# Mutating a nanobody against a T5 Orf172 domain protein

The target was a bacteriophage T5 Orf172 DNA-binding domain-containing protein from Colwelliaceae, possibly just one domain of it: MRLKNSRLVNPLDNFSFGNVYIMTHSIFSNVIRIGCTSSNTEEYAKSLSKKSPGHYQLFFSLACENPCKVKKQIRQYFDAKKYVNEFYKVSPEIARNLLKREVLKIPVLSVH

The starting binder was this nanobody (VHH): ELQLVESGGGLVQAGGSLTVSCAASGFTSRINFMGWSRQAPGKERELVAMIGSDGNAIYADTVEGRFTISRDNAKNTLYLQMNSLKPEDTAMYYCVAEQPSSSSSAGDVDIYWGQGTQVTVSG

Predicted starting complex, target first:
């Protein structure tokens, strides 16, 4: 049985469906960005790149429920000195594996 | 619109110390993080350090233990104290900051950069 906690999420407070993503950046080469957005993530990366020096490249994106919650939950895997806000000192491949673990298990693990 | 102005660059002998500063103005909301990048001659720009509003900081491996980033939220000023300077630290140093976007989709941000301040380490 799918147990859906059907809390309707107010889009103004946070968004109930969207993307969790990993971006790399040509200047921020020592870190990756792990974020959430309700936008299309390839278009978002292009938009960010037009606004600043260097350029963001989308490494990974996954559509899911409560993507900003997933972004916050990923922090459990890191020492506090390994990240600032959305920037992490970790390889994008390791971060992708952690995100997949968190996202793909959320609906199954919340069955009650 | 957020503006960032760096200062404090100059010429310093190898082994010396220098502090560069970045003054933030024109902001209308919180600044999520601030940071420093640098570009040495003939090299790509690289991140040096970042600091969040809570004071947590991360550093590039090449500067960890020698550089200290700090942020005075009351003055909206970012600092980089650079100790044990090496000729390899010679670069243009740029301030960077992030704010939530006021006109984009939820979760979106805007990133701002300063014009840079030159640090030259001779020796």
């Amino acid at each position: 049985m799918r147990l859906k906690n059907s809390r309707l999420v107010n889009p103004l407070d946070n968004f109930s469906f969207g993307n969790v993503y990993i971006m790399t950046h040509s200047i921020f080469s020592n870190v990756i960005r792990i974020g959430c957005t309700s936008s299309n993530t390839e278009e978002y990366a292009k938009s960010l790149s037009k606004k600043s020096p260097g350029h963001y490249q989308l490494f990974f994106s996954l559509a899911c429920e409560n993507p900003c919650k997933v972004k916050k939950q990923i922090r459990q895997y890191f020492d506090a000195k390994k990240y600032v806000n959305e920037f992490y000192k970790v390889s994008p491949e390791i971060a992708r594996n952690l995100l997949k673990r968190e996202v793909l298990k959320i609906p199954v693990l919340s069955v009650h | 619109e957020l503006q960032l102005v760096e200062s404090g660059g100059g010429l310093v002998q190898a082994g010396g110390s220098l502090t560069v500063s970045c003054a933030a103005s024109g902001f209308t909301s919180r600044i999520n993080f601030m940071g420093w990048s640098r570009q040495a001659p003939g090299k790509e720009r690289e991140l040096v350090a970042m600091i969040g509003s809570d004071g947590n900081a991360i550093y590039a491996d090449t500067v960890e233990g020698r550089f200290t980033i700090s942020r005075d939220n009351a003055k909206n000023t970012l600092y980089l104290q650079m100790n044990s300077l090496k000729p390899e630290d010679t670069a243009m140093y740029y301030c960077v900051a992030e704010q939530p976007s006021s006109s984009s989709s939820a979760g979106d941000v805007d990133i701002y950069w300063g014009q840079g301040t030159q640090v030259t380490v001779s020796g």

The site combined exposed hydrophobic target residues (I27, F28, V31, P53), a target stretch from A80 to K89, and a region around target T37, S39 and Y44. The nanobody's framework covered the hydrophobic patch, CDR1 and CDR2 met the stretch, and CDR3 reached the third region. Binder D61, E98 and D110 formed salt bridges with target K89, R33 and K51, respectively.

All structures and binding effects here were computed by a structure prediction model, not measured. Numbering runs sequentially along each chain, without an antibody scheme. Every mutation was made in the binder, on the best design so far, called the incumbent.

## 1. I58->E + Y59->E + S105->N

Predicted affinity was lower than for the starting design. Binder I58 had rested against target K82, Y83, V84 and K89, whereas E58, in a shifted pose, met target F28 and Y83. Position 59 lost its backbone hydrogen bond to target K89, and position 105 switched its bond from target S39 to S38. Putting charge into a packed part of CDR2 may have been the problem.

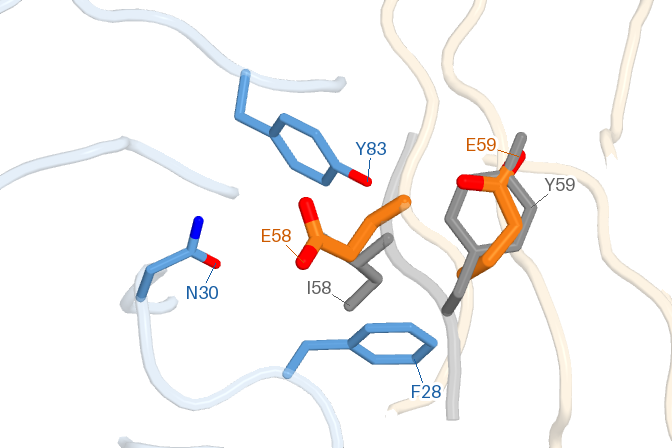
I58->E + Y59->E near target F28, N30 and Y83, with the old binder laid onto the new pose (old side chains gray, new ones orange, target residues blue). The close-ups each come from a single predicted structure, whose polar contacts are dashed; the text follows the consensus of the predictions, so the two can differ.

## 2. F33->L + V109->E + I111->Y

This variant left predicted affinity about the same and was not kept. Binder L33 reached target V84 and N85 as well as F87, E109 exchanged a backbone bond to target Y44 for a salt bridge with target R33, and Y111 hydrogen-bonded to target Y56. Packing lost elsewhere, against target Y44, S52 and K89, may have cancelled these additions.

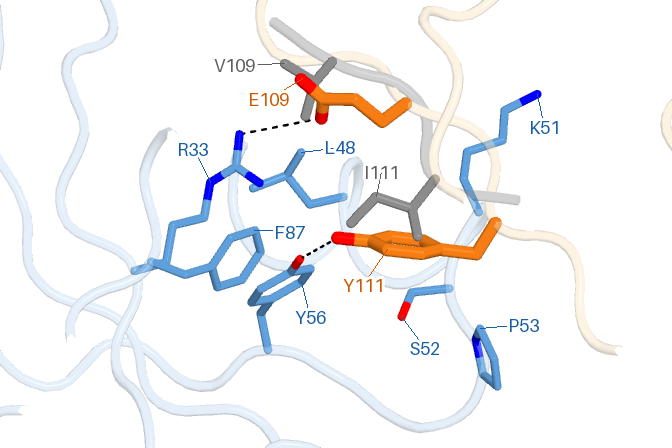
I111->Y + V109->E among target R33, K51, S52 and Y56.

## 3. G52->E + I58->V + S105->R

Predicted affinity fell. Binder V58 retained the isoleucine's partners, R105 kept the hydrogen bond to target S39, and E52 added one to the backbone of target N85, which glycine had only grazed. The contacts did not explain the decline.

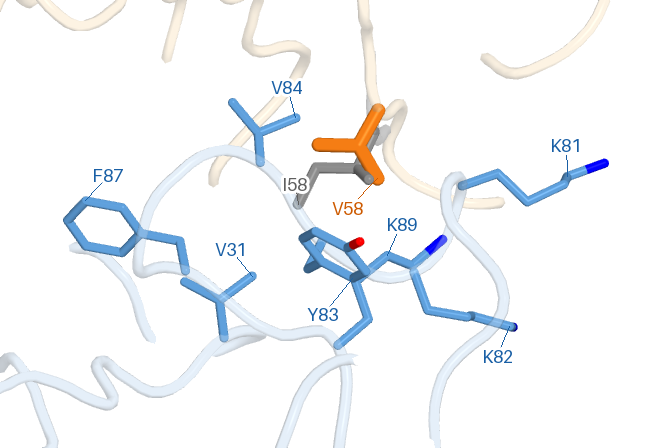
I58->V beside target K82, Y83, V84 and K89.

## 4. A106->P

The proline made no appreciable difference to predicted affinity, so the starting design stayed. Alanine had brushed target T37 and S38, while proline found no consistent partner. Binder I58 also lost touch with target K89, and binder V109 with target Y44, apparently at little cost.

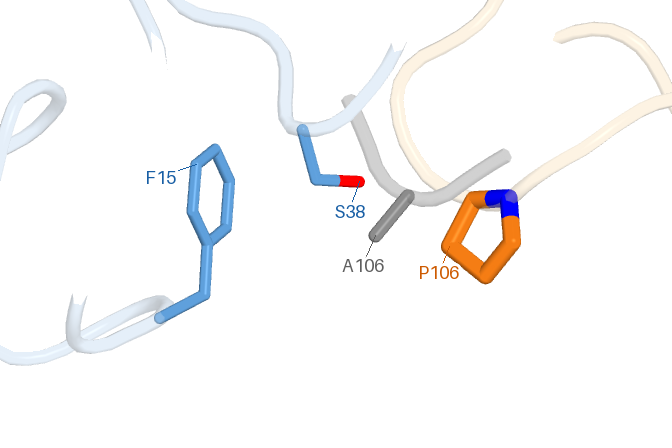
A106->P with target F15 and S38.

## 5. N32->Q + S105->G + D108->M

Predicted affinity held level, and the incumbent remained. Binder Q32 preserved the backbone bond to target N85, and M108 still lay against target Y44. The hydrogen bonds to target T37 and S39 disappeared, perhaps offset by new packing of binder F33 against target N85 and binder M50 against target F28.

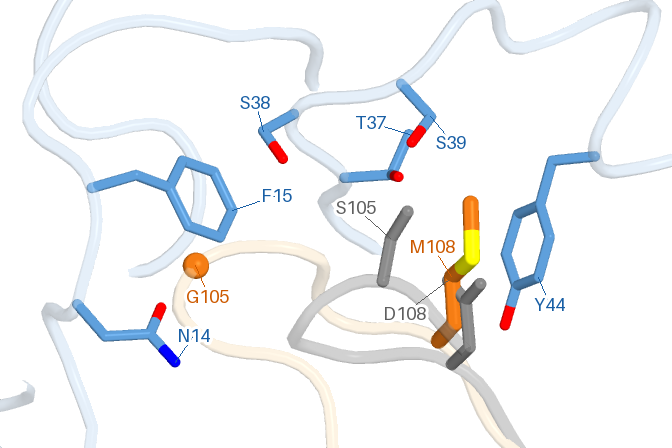
D108->M + S105->G around target T37, S38, S39 and Y44.

## 6. V109->Y

The variant roughly tied with the incumbent in predicted affinity and was set aside. Tyrosine kept the backbone bond to target Y44 and extended to target R33 and E86, while binder A106 and G107 picked up target L12. A broader footprint was not enough here.

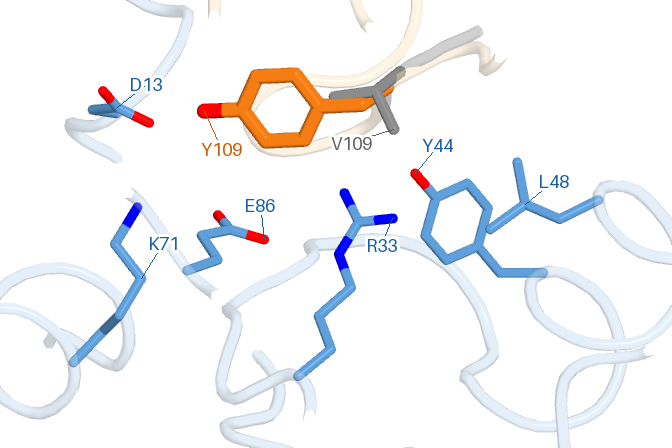
V109->Y near target R33, Y44 and E86.

## 7. V96->F + S105->N + D108->K

These mutations lowered predicted affinity. The pose moved, with binder F96 meeting target P53 where valine had met target F28. The hydrogen bonds from positions 105 and 108 to target S39 and T37 were lost, although K108 held on to target Y44. Either the extra bulk or the charge reversal could have unsettled CDR3.

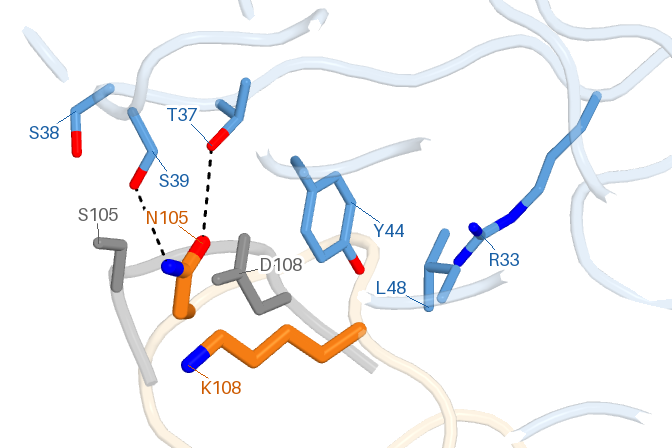
D108->K + S105->N with target T37, S38, S39 and Y44.

## 8. F33->V + S53->R + A106->P

Predicted affinity was higher, and all three mutations were carried forward. Binder P106 now leaned on target F15 and made backbone hydrogen bonds with target S38. The smaller V33 largely withdrew from target F87, which binder I58 and E98 contacted instead. Binder R53 had no stable partner.

Proline restricts a loop's backbone, but it had brought no benefit alone in variant 4. Its new fit therefore seemed to depend on one or both companion mutations.

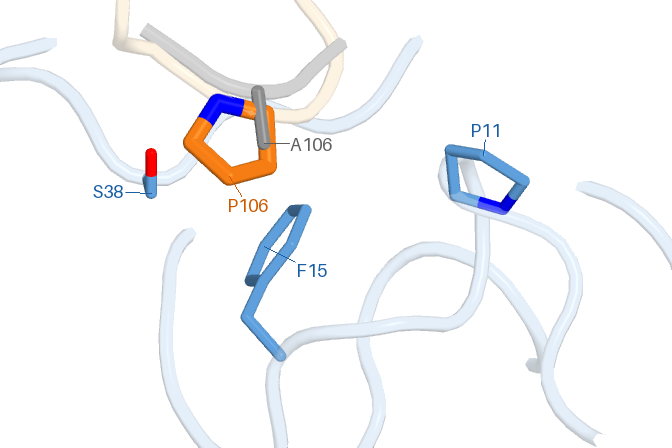
A106->P alongside target P11, F15 and S38.

## 9. V33->Y + Q99->A + P106->G

Against the new incumbent, predicted affinity dropped. Flexible G106 gave up target F15 and S38. Binder Y33 put an aromatic ring back against target F87, and binder I58 and E98 lost their contacts there. Position 99 had no steady contact either way. The variant undid much of the arrangement from variant 8, which plausibly explained the loss.

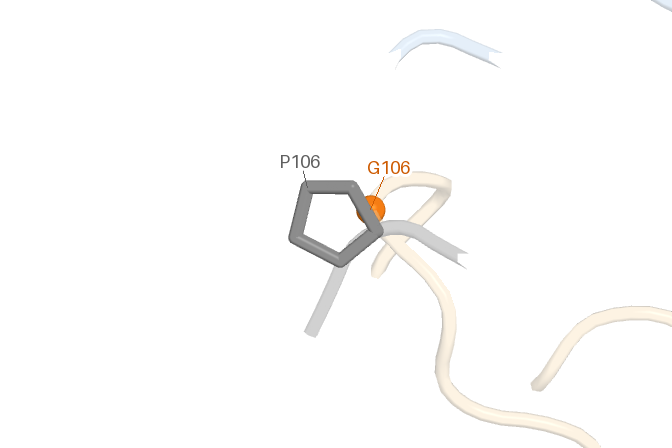
P106->G, with the old binder laid onto the new pose and no target residue near enough to draw.

## 10. N56->S

Predicted affinity was essentially unchanged, and asparagine was retained. It had hydrogen-bonded to the backbone of target A80 and Y83, whereas the shorter serine only skimmed target V84. Those bonds appeared dispensable, though a new contact between binder V33 and target N85 may have compensated.

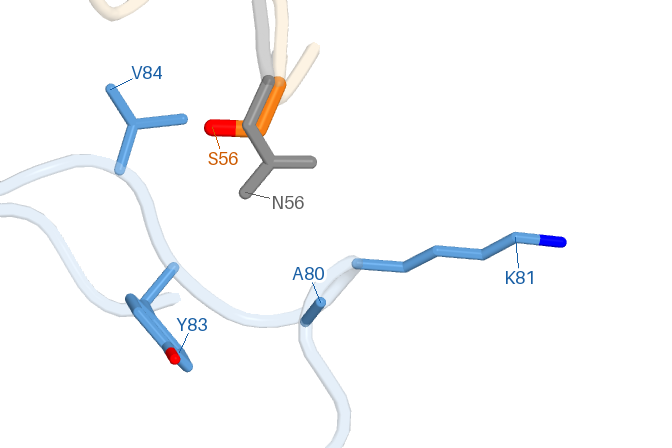
N56->S next to target A80, K81, Y83 and V84.

## 11. M50->I

Isoleucine gave much the same predicted affinity and was not adopted. Both side chains sat against target V84 and F87, suggesting that this hydrophobic spot tolerated a branched shape as well as a flexible one.

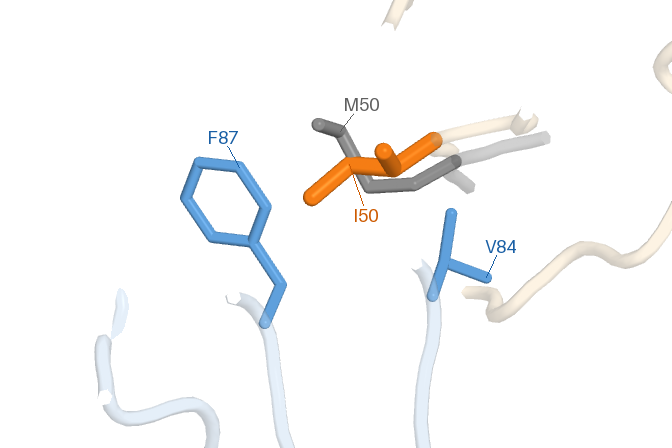
M50->I facing target V84 and F87.

## 12. D108->E

This single mutation raised predicted affinity and joined the incumbent. Aspartate had already hydrogen-bonded to target T37 and S39 and touched target Y44. Glutamate kept all of that and added packing against target T37. Its extra methylene probably let the same carboxylate reach the hydroxyl-bearing residues more comfortably.

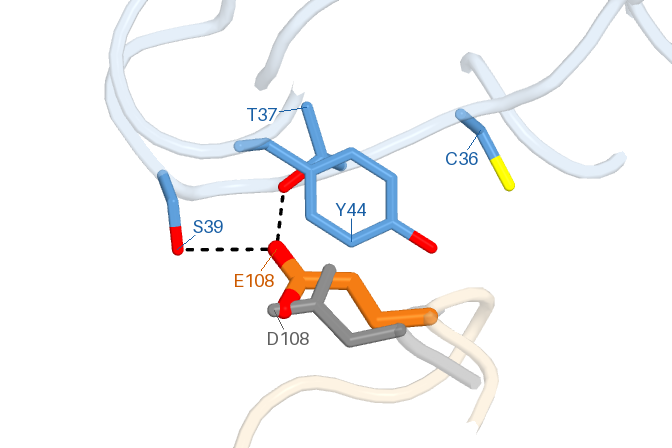
D108->E with target C36, T37, S39 and Y44.

## 13. N56->S + E108->D + I111->S

Predicted affinity was far lower. In an altered pose, binder D108 lacked the bonds to target T37 and S39, and S56 lacked those to target A80 and Y83. Binder S111 replaced packing against target K51 with hydrogen bonds to its backbone and to target S52. Reversing the preceding gain likely contributed, but the size of the drop could not be assigned to one mutation.

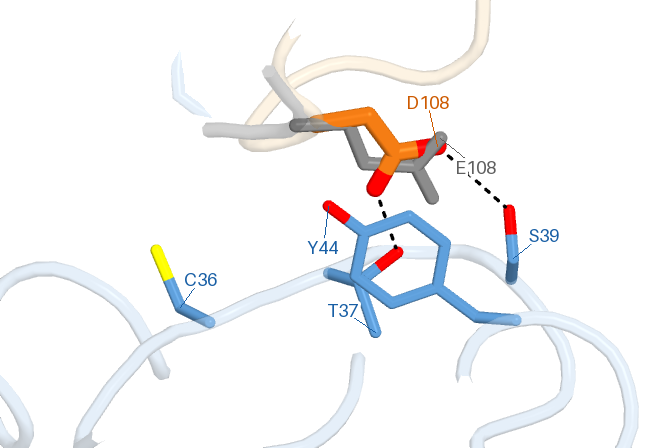
E108->D beside target C36, T37, S39 and Y44.

## 14. N32->Y + Y59->E + E98->M

A large fall in predicted affinity followed. Binder M98 lay against target F28 and F87 but could not replace glutamate's salt bridge with target R33. Binder Y32 gained a hydrogen bond to target E86, and E59 kept the backbone bond to target K89, while binder I58 lost target F87 and K89. The missing salt bridge was a reasonable suspect, although Y59->E had also appeared in the unsuccessful variant 1.

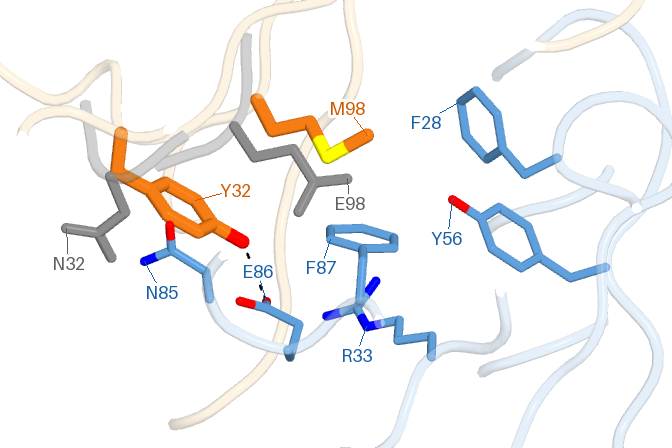
E98->M + N32->Y among target F28, R33, N85, E86 and F87.

## 15. I111->S

On its own, this serine lowered predicted affinity. Isoleucine had packed against target K51, whose long aliphatic stem can suit a nonpolar neighbor, while serine hardly reached it. Binder W113 also lost its hydrogen bond to that lysine's backbone. Since tyrosine had been tolerated within variant 2, position 111 seemed to need bulk more than one exact shape.

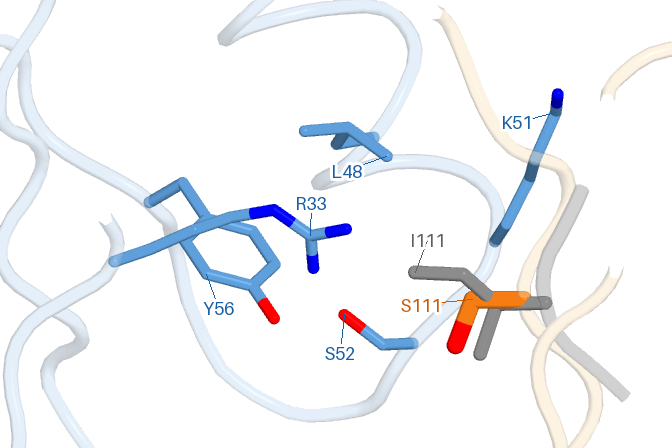
I111->S near target L48, K51, S52 and Y56.

## 16. N32->R + A57->T + V109->Y

Predicted affinity rose, making this variant the incumbent. Binder Y109 kept the backbone bond to target Y44, added another to target K51, hydrogen-bonded to target N85 and rested against target E86. Binder R32 and T57 remained as peripheral as their predecessors.

The new contacts pointed to tyrosine, with its long ring and polar tip. However, it had been neutral alone in variant 6, so its companions or the mutations kept since then probably mattered too.

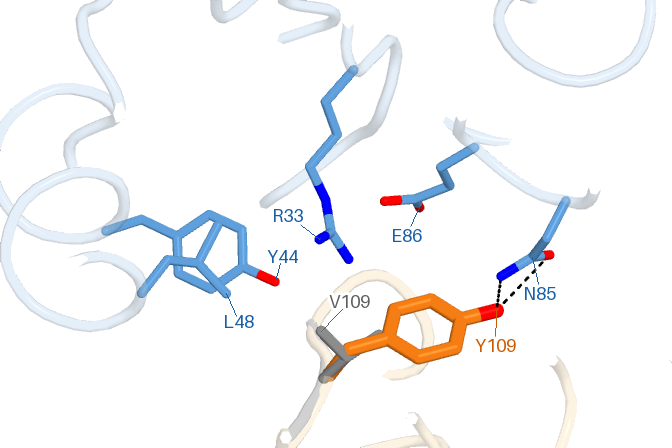
V109->Y with target R33, Y44, N85 and E86.

## 17. P106->K + G107->L + E108->D

The result was a much lower predicted affinity. Binder K106 lost target F15, and D108 lost the bonds to target T37 and S39. Where glycine had made only glancing contacts, L107 pressed against target N10, D13 and C36. Binder Y109 let go of target N85 and E86, and binder E98 ended up near the like charge of target E86. The disturbance seemed to spread through CDR3.

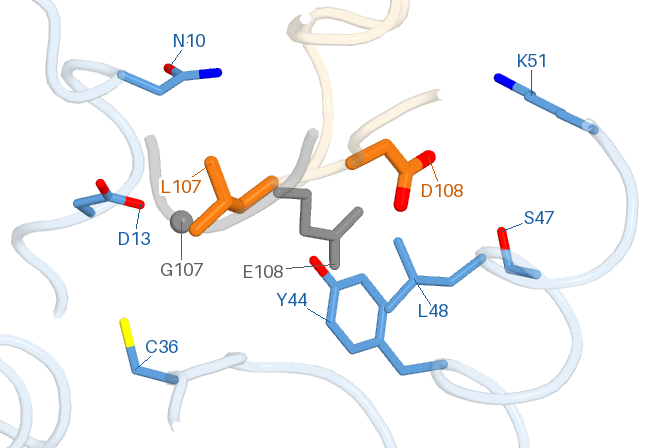
G107->L + E108->D around target N10, D13, C36, Y44 and K51.

## 18. N56->D + T57->D + G107->V

Predicted affinity dropped steeply. Both aspartates stayed at the margin of the interface. Binder V107 met target D13 and C36 and made a backbone bond to target Y44, but binder E108 lost its packing against target T37, and Y109 its bond to target N85. As in variant 17, a side chain at 107 may have displaced its neighbors, though neither variant isolated that effect.

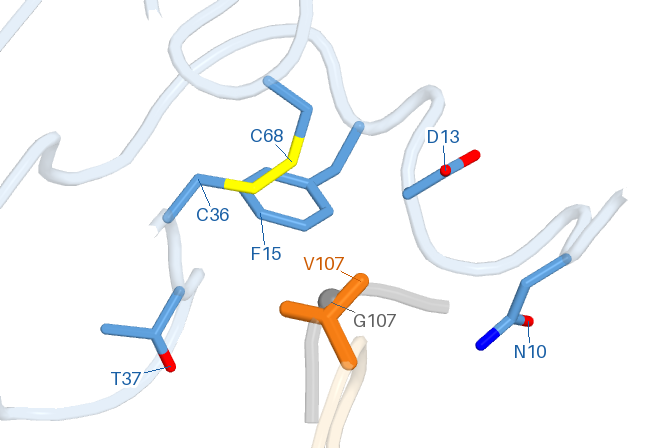
G107->V beside target D13, F15, C36 and T37.

## The final design and what the target wanted

The best design was variant 16, with far higher predicted affinity than the start. It carried N32->R + F33->V + S53->R + A57->T + A106->P + D108->E + V109->Y.

Final sequence: ELQLVESGGGLVQAGGSLTVSCAASGFTSRIRVMGWSRQAPGKERELVAMIGRDGNTIYADTVEGRFTISRDNAKNTLYLQMNSLKPEDTAMYYCVAEQPSSSSSPGEYDIYWGQGTQVTVSG

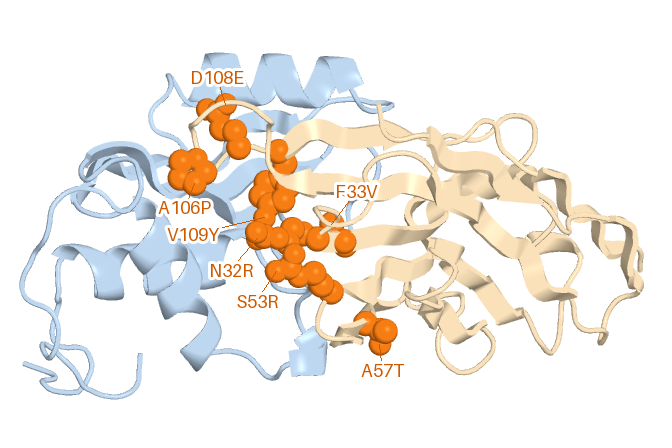
The final complex, with the target pale blue, the binder pale orange and side chains that differ from the start as orange spheres.

The final interface was confidently modelled. The predictions favored a hydrophobic base, with binder L47 and W113 over the patch formed by target F28, V31 and P53, binder M50 against target V84 and F87, and binder I58 along target K82 to V84. Acidic residues answered the target's positive charges: binder D61 and E64 paired with target K89, binder E98 with target R33, and binder D110 with target K51.

In CDR3, the best-isolated preferences were glutamate over aspartate at 108, facing target T37 and S39, and isoleucine over serine at 111, against target K51. Proline at 106, valine at CDR1 position 33 and tyrosine at 109 were favored only within combinations.

The predictions argued against shrinking binder position 111 to serine and, less certainly because other mutations came along, against replacing G107 with a bulky residue, removing the charge at 98 or adding acids to CDR2. New contacts alone were a poor guide, since several variants gained them while predicted affinity stayed level or fell.